A tryptophan on a β-strand, flanked by tyrosines and leucines, marks this site on a DUF1801 domain-containing protein from Jiangella rhizosphaerae. The binder was a nanobody, numbered sequentially along its chain. All structures and shifts in binding came from a computer model's assessment of predicted interfaces, and none was measured.

Target: MAGMAELKTSRNDDSVEAFLAAVPDAGRRADAVAVCSLMRSVSGAEPAMWGVGIVGFGSRRLRYDSGRELDWFDIGFSPRKQALTLYLPGELEEVFRRAVGAPTP

Starting nanobody: EVQLVESGGGVVQPGGSLRLSCVASRISYDFFAMAWYRQTPGNQRDWLATIFDDDRKDYADSVKGRFTVSRDNAKNTVYLQMNSLRPEDTALYYCRDKNYDYWGQGTLVTVSS

Predicted structure:
């Protein structure tokens, strides 16, 4: 099967609230809600879904080395089965790492 | 924090081949764009290739046809296949997550006879 050439991560209209409510583990769900609130506060933007599993905040146009340009969020996170993945600039990592209990190997 | 670790560097004769690996600890299903760069002893960092999450691949003209970027999401790994190596390819090679500016530590490639 050769259907690999499709853009997978773009902003859509799926509900962030429904996505967070569906996180099965209560502790991770509580962490995700806390991170969502903190990212809203830090970014000044409302959360939106990007692809099927990323909650992103803000929007900016990225230019890559080849000249290709794409829309991307400023900061975001993804609740995974065993952990939360954070997508943020390095200077913010410590702030959010404390909010989610540090163990993001 | 995303951790990127490059490996596969070494010493090879001109005309030879090497495959570099970049292992990413936390971007197995959500990384968007991973890029390879090299830094020569003269402090110049050059972009080489980028692979996107939809498997699109962009290459710098200087390496097009000789280098191929690819990925294996099951292993959280991005590869750089380097063929027809020349002494001018001697450099520290590293990978970078372009969307969040994370860098690996680099792996040294030396091409000498």

Each trial altered the parent, the best design so far.

## Trial 1

D55G changed a CDR2 residue with no steady target contact. N99V replaced a CDR3 asparagine that packed on the target's Leu62 and Trp72 and hydrogen-bonded to Tyr64 and, through its backbone, Arg60. Predicted binding was about unchanged, and the parent stayed. Valine kept the backbone bond and Trp72 contact, suggesting that the side-chain amide was dispensable.

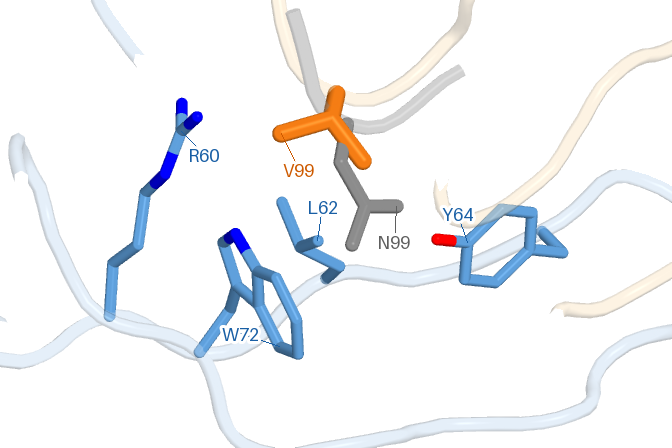
N99V beside target Arg60, Leu62, Tyr64 and Trp72, with the old side chain gray, the new orange and target residues blue. These views use one predicted model apiece and draw its polar contacts as dashes; the text goes by what most predictions agree on, which may be fewer bonds.

## Trial 2

D53N and R56V altered CDR2, where Asp53 touched the target's Lys8 and hydrogen-bonded to Thr9, and Arg56 lay against its Arg68. The pair was predicted to strengthen binding and became the parent. Asn53 made no steady contact, while Val56 packed on target Ala5 and Leu7. Trading a repulsion between positive charges for nonpolar packing probably helped, though neither change was tested alone.

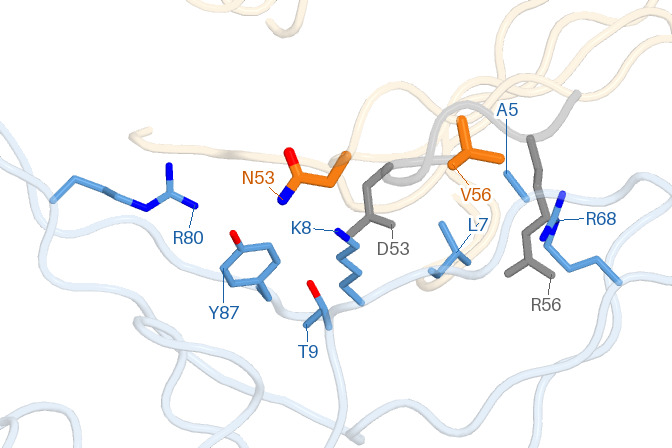
D53N and R56V with target Ala5, Leu7, Lys8, Thr9 and Arg68.

## Trial 3

V56P replaced that new valine, and D58V removed an aspartate that hydrogen-bonded to the target's Ser66 and formed a salt bridge with Arg68. Binding was predicted to weaken sharply, so both were dropped. No reliable pose emerged. Valine cannot pair with a charge, and proline may have distorted CDR2.

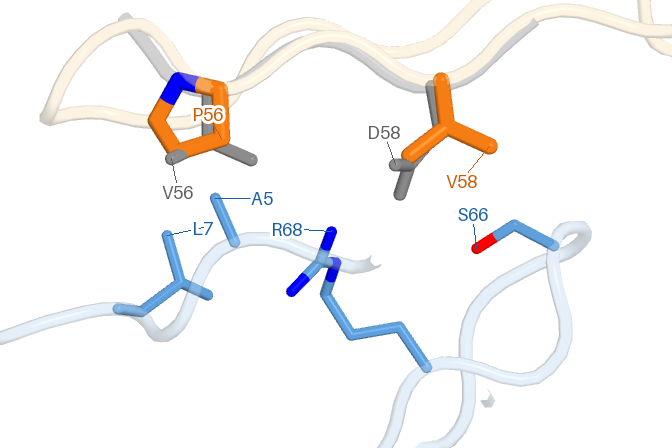
V56P and D58V laid onto the parent's pose, near target Ala5, Leu7, Ser66 and Arg68.

## Trial 4

F52L shrank a CDR2 residue resting on the target's Leu7, Tyr64 and Arg68. Y102I replaced a CDR3 tyrosine that packed on target Pro89 and Gly90 and hydrogen-bonded to the backbone of Leu88 and Gly90. Predicted binding weakened greatly, and the parent stood. The model could not place the variant confidently; losing either aromatic ring might have been responsible.

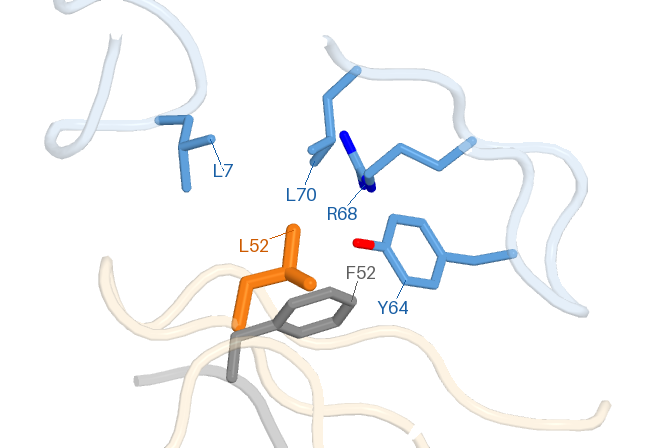
F52L among target Leu7, Tyr64, Arg68 and Leu70.

## Trial 5

S28T and D30L altered CDR1. Ser28 grazed the target's Ala83, Leu84 and Leu86, while Asp30 formed a salt bridge with its Arg80 and packed on Thr85 and Tyr87. Predicted binding hardly moved, and neither change was kept. Leu30 retained only the Thr85 contact, but Thr28 gained a backbone-to-backbone hydrogen bond with Leu86, so gain and loss may have cancelled.

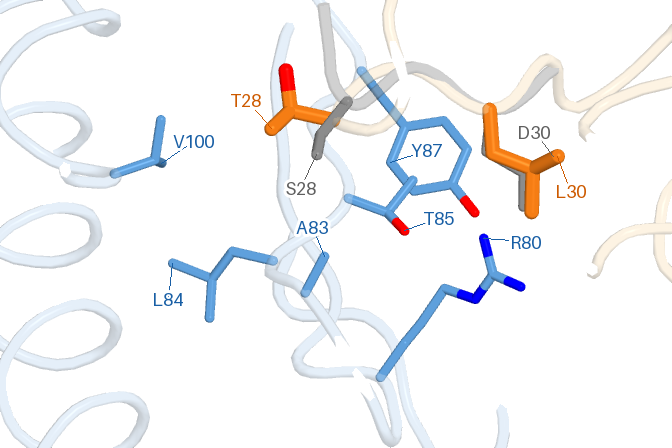
S28T and D30L near target Arg80, Ala83, Leu84, Thr85 and Tyr87.

## Trial 6

D58W put tryptophan in place of the partner of target Ser66 and Arg68, and Y102F removed the hydroxyl from the tyrosine bonded to the target's backbone. Together they were predicted to weaken binding severely and were discarded. Without a dependable pose, lost polar bonds and crowding by tryptophan both remained possible causes.

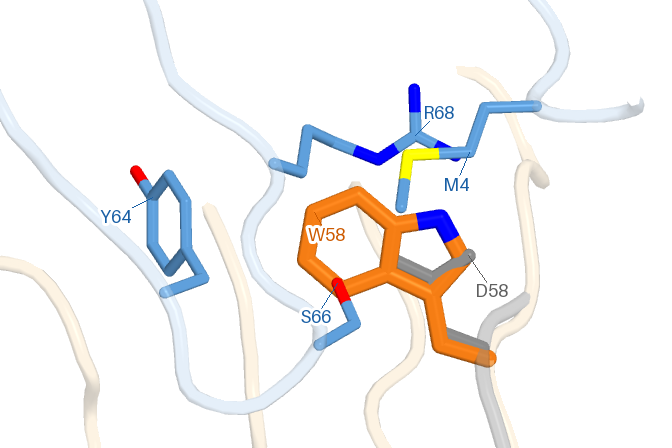
D58W laid onto the parent's pose, near target Met4, Tyr64, Ser66 and Arg68.

## Trial 7

Y100L and Y102V replaced two CDR3 tyrosines. Tyr100 hydrogen-bonded to the target's Trp72 and Asp74 backbone and packed on Asp74, Tyr87, Leu88 and Pro89; Tyr102 lay on Pro89 and Gly90. The variant was predicted to bind more weakly than the parent, which remained. Leu100 touched only Tyr87, and Val102 had no steady contact. These shorter, nonpolar side chains apparently could not match tyrosine's reach or hydrogen bonding.

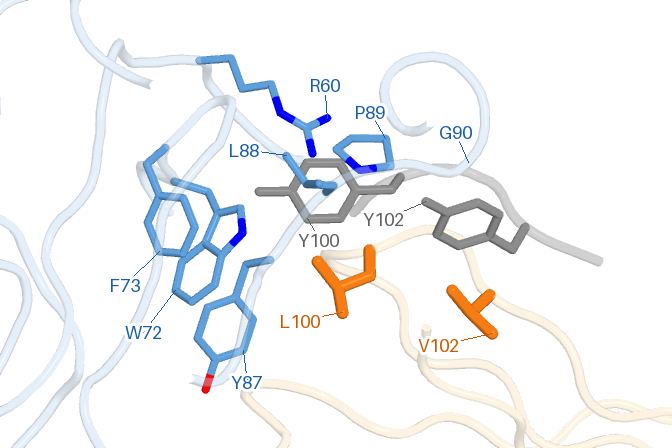
Y100L and Y102V with target Trp72, Tyr87, Leu88, Pro89 and Gly90.

## Trial 8

I27M changed a CDR1 residue lacking steady contacts, and K98Q neutralized a CDR3 lysine that packed on the target's Tyr64 and paired with Asp65. The model predicted essentially equal binding, leaving the parent in place. Gln98 still touched Tyr64 and hydrogen-bonded to Asp65, while the binder's Arg96 took over the salt bridge, probably compensating for the lost charge.

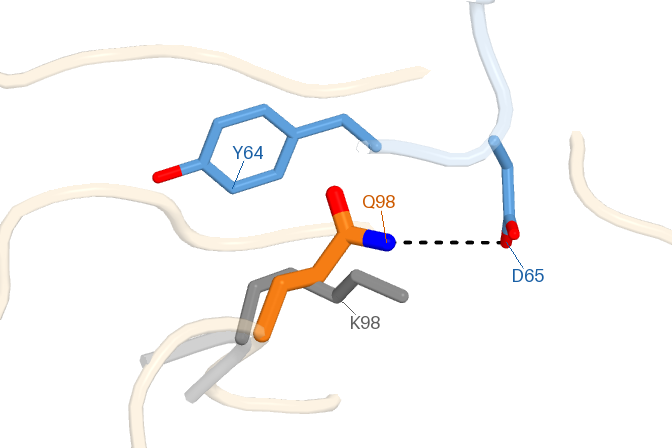
K98Q beside target Tyr64 and Asp65.

## Trial 9

F52M replaced the ring against target Leu7, Tyr64 and Arg68, while D54V removed an aspartate hydrogen-bonded to the target's Lys8 backbone. Much weaker binding was predicted, and the pair was rejected. No convincing pose was found. Methionine lacks a flat face and valine's side chain cannot hydrogen-bond, so either could have loosened CDR2.

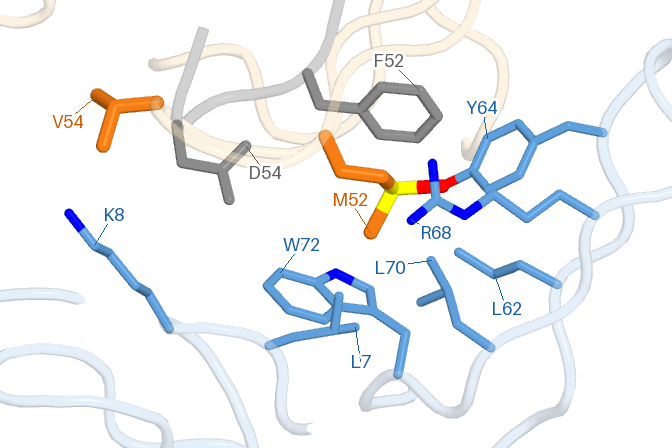
F52M and D54V near target Leu7, Lys8, Tyr64 and Arg68.

## Trial 10

F31I replaced a CDR1 residue that only brushed the target's Tyr87, and N53S changed one without steady contacts. Predicted binding held level, and the parent was retained. Neither new residue engaged the target steadily, suggesting that both positions were peripheral.

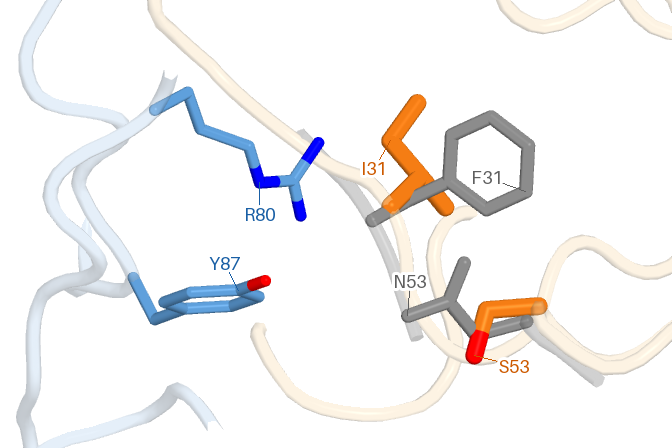
F31I and N53S with target Arg80 and Tyr87.

## Trial 11

S28T again enlarged the serine near target Ala83, now with Y100F, which removed the hydroxyl from the tyrosine bonded to target Trp72 and Asp74. This combination was predicted to weaken binding and was set aside. Thr28 touched Ala83 and bonded through its backbone to Thr85. Phe100 packed on Trp72, Phe73, Tyr87 and Leu88 but lost both hydrogen bonds. Since S28T had been tolerated in trial 5, the missing hydroxyl was the likelier cause.

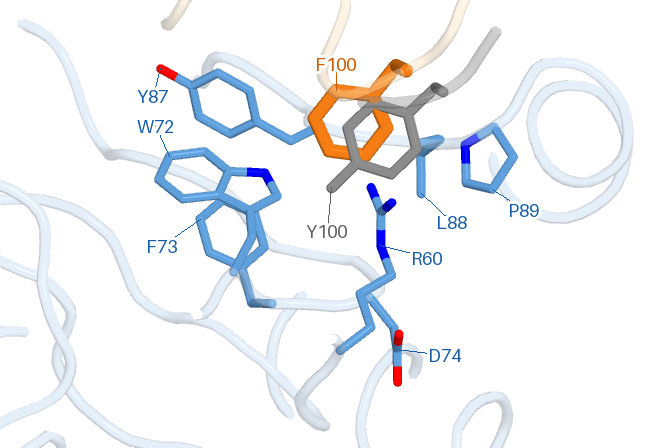
Y100F among target Trp72, Phe73, Asp74, Tyr87 and Leu88.

## Trial 12

F52I and Y102L exchanged the rings on the target's Tyr64 and Gly90, respectively, for branched side chains. Predicted binding weakened steeply, and the parent stayed. Ile52 touched Tyr64 and Leu70 but lost Leu7 and Arg68, Leu102 made no steady contact, and the binder's first two residues lost their bonds to target Glu93. Greasy character alone seemed insufficient to replace these rings.

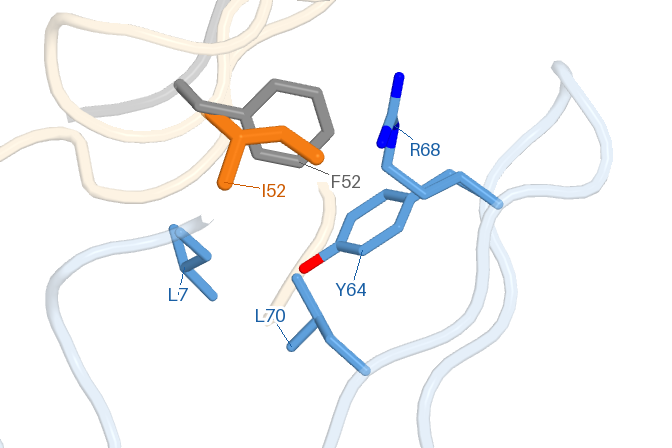
F52I with target Leu7, Tyr64, Arg68 and Leu70.

## Trial 13

S28G removed the side chain grazing target Ala83, Leu84 and Leu86, and D30E lengthened the acid paired with target Arg80. The changes were predicted to strengthen binding, and this design became the parent. Gly28 made a backbone-to-backbone hydrogen bond with Leu86, while Glu30 kept the salt bridge and added a hydrogen bond to Thr85. Trial 5 had gained the Leu86 bond but lost the bridge, so having both may have mattered.

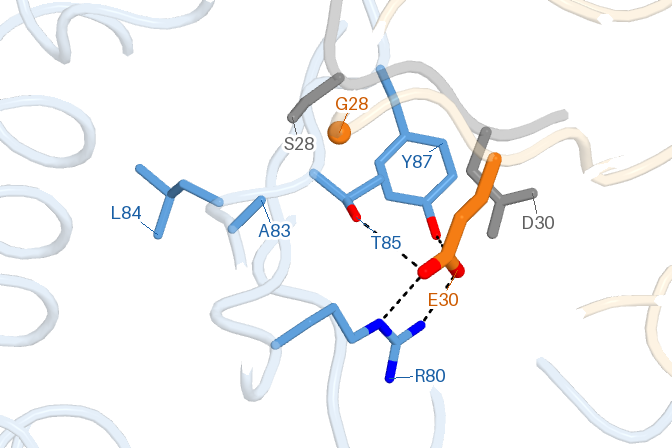
S28G and D30E beside target Arg80, Ala83, Leu84, Thr85 and Tyr87.

## Trial 14

R26K replaced a CDR1 arginine bonded to the target's Leu86 backbone and Glu93, and Y100M replaced the tyrosine bonded to Trp72 and Asp74. Weaker binding was predicted, so neither was carried forward. Lys26 preserved both interactions, whereas Met100 merely packed on Tyr87 and Leu88. The new CDR1 bonds to Leu86 and Thr85 also vanished. The contacts pointed mainly to the loss of tyrosine.

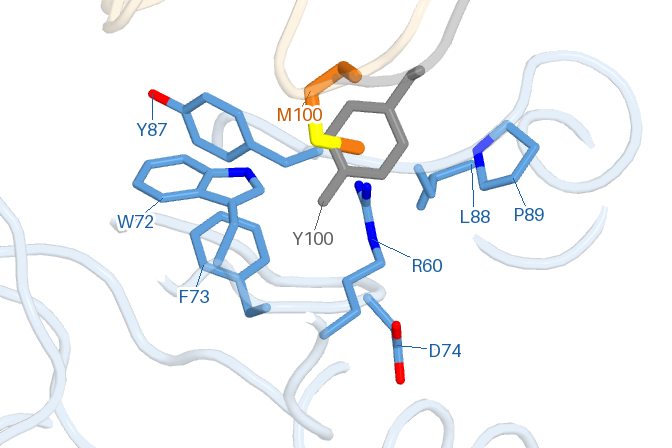
Y100M near target Trp72, Asp74, Tyr87, Leu88 and Pro89.

## Trial 15

G28R added a long side chain where glycine met the target's Leu86, and Y100P replaced the tyrosine lying on Tyr87, Leu88 and Pro89. The pair was predicted to weaken binding drastically and was dropped. The pose was too uncertain to read, but arginine might have crowded CDR1, and proline could supply none of tyrosine's side-chain bonds.

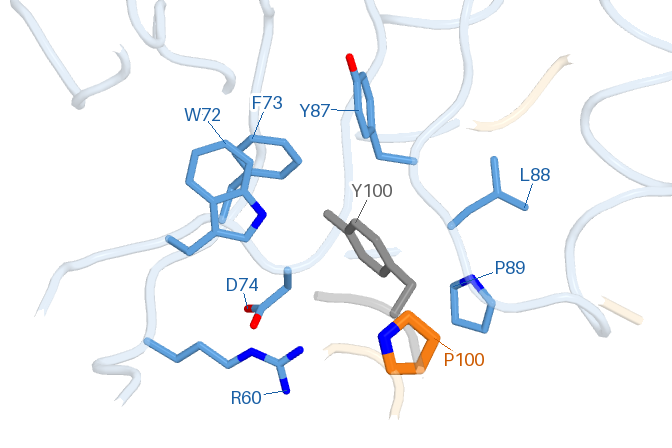
Y100P with target Trp72, Asp74, Tyr87, Leu88 and Pro89.

## Trial 16

V56I enlarged the valine on target Leu7, and N99P replaced the asparagine bonded to target Arg60 and Tyr64. Predicted binding fell far below that of the parent, which stood. Ile56 packed on Ala5 and Leu7; Pro99 still touched Leu62 and Trp72 but lost both hydrogen bonds. Valine had kept the backbone bond in trial 1 without penalty, so proline's constrained backbone, which lacks an amide hydrogen, was the likely problem.

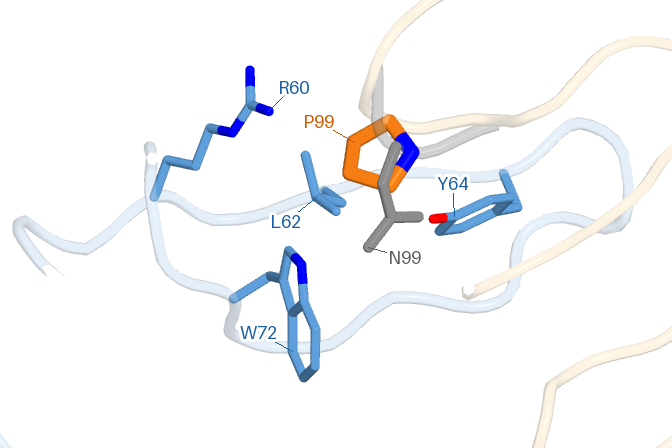
N99P beside target Arg60, Leu62, Tyr64 and Trp72.

## Trial 17

D58E lengthened the acid contacting target Ser66 and Arg68, while Y100V shortened the residue reaching Trp72 and Asp74. The model predicted a large weakening of binding, and both were rejected. Glu58 kept the aspartate's contacts, but Val100 only skimmed Arg60 and Leu88, and CDR1 lost its bonds to Leu86 from Gly28 and to Thr85 from Glu30. Valine was probably too short for this space.

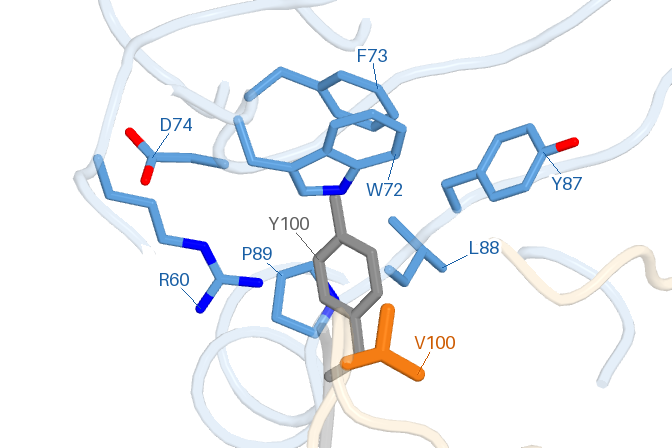
Y100V near target Arg60, Trp72, Asp74, Tyr87 and Leu88.

## Trial 18

K98V removed the lysine paired with target Asp65, and Y102K replaced the tyrosine, now hydrogen-bonded to Glu93 as well as the target's backbone. Binding was predicted to weaken, and the parent remained. Val98 kept only the Tyr64 packing, and Lys102 scarcely reached Gly90 and Glu93. Lost polar bonds at either position could explain this; a nearby opposite charge did not guarantee a salt bridge.

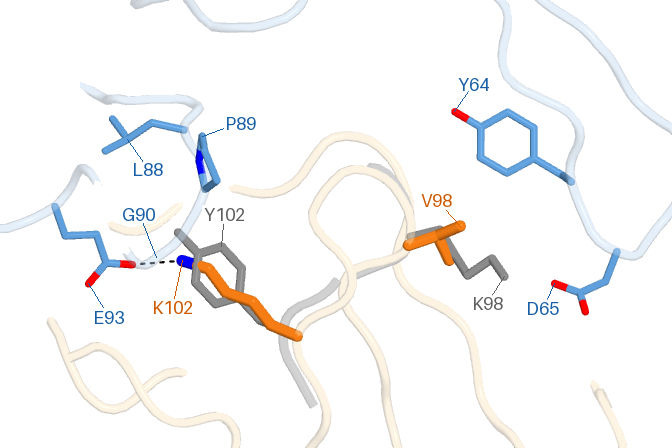
K98V and Y102K with target Tyr64, Asp65, Leu88, Gly90 and Glu93.

## Trial 19

F52L and Y100M replaced the rings on the target's Tyr64 and Tyr87, respectively. They were predicted to weaken binding greatly and were not kept. Leu52 lost the Arg68 contact, and Met100 packed without hydrogen-bonding. The decline exceeded that in trial 14, which shared Y100M, suggesting an added cost from losing Phe52.

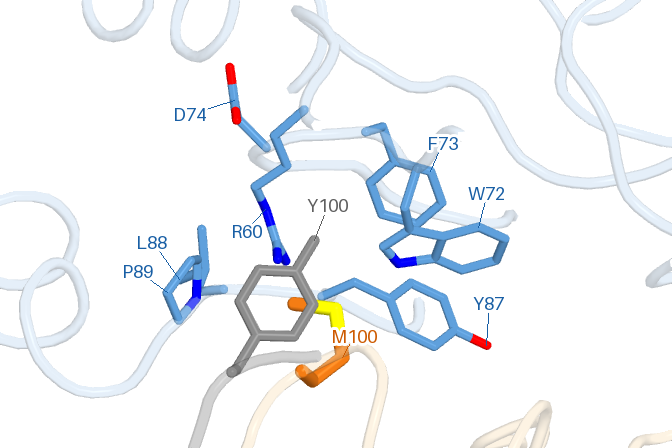
Y100M among target Trp72, Asp74, Tyr87, Leu88 and Pro89.

## What the target wants

The best design came from trial 13 and carried S28G, D30E, D53N and R56V. It was predicted to bind far more strongly than the starting nanobody, with moderate confidence in the interface.

Final nanobody: EVQLVESGGGVVQPGGSLRLSCVASRIGYEFFAMAWYRQTPGNQRDWLATIFNDDVKDYADSVKGRFTVSRDNAKNTVYLQMNSLRPEDTALYYCRDKNYDYWGQGTLVTVSS

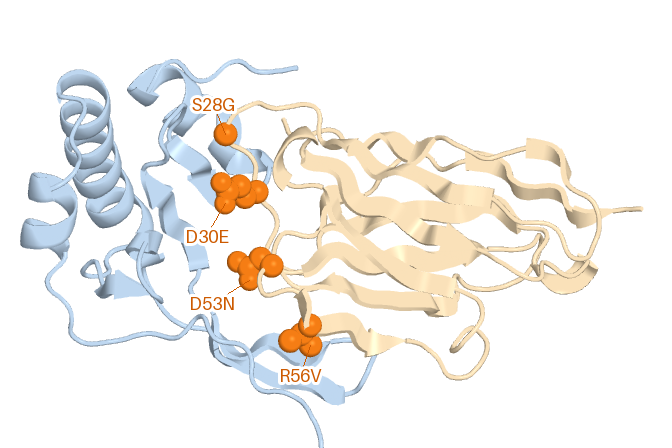
The final complex, with the target pale blue, the binder pale orange and changed side chains as orange spheres.

The predictions favored three aromatic anchors on the binder: Phe52 against target Leu7, Tyr64 and Arg68; Tyr100 bonding to Trp72 and the Asp74 backbone; and Tyr102 bonding to the backbone of Leu88 and Gly90. Every variant replacing one fared worse, though always alongside a second change.

Around these, the model favored an acid at binder position 58 and a nonpolar residue at 56 near the target's Arg68, a polar or positive residue at 98 facing Asp65, and Gly28 with Glu30 against Leu86, Thr85 and Arg80. Binder positions 27, 31, 53 and 55 appeared tolerant. The predictions argued against a positive charge beside Arg68, proline at binder positions 56, 99 or 100, and exchanging a hydrogen-bonding tyrosine for a side chain that only packs.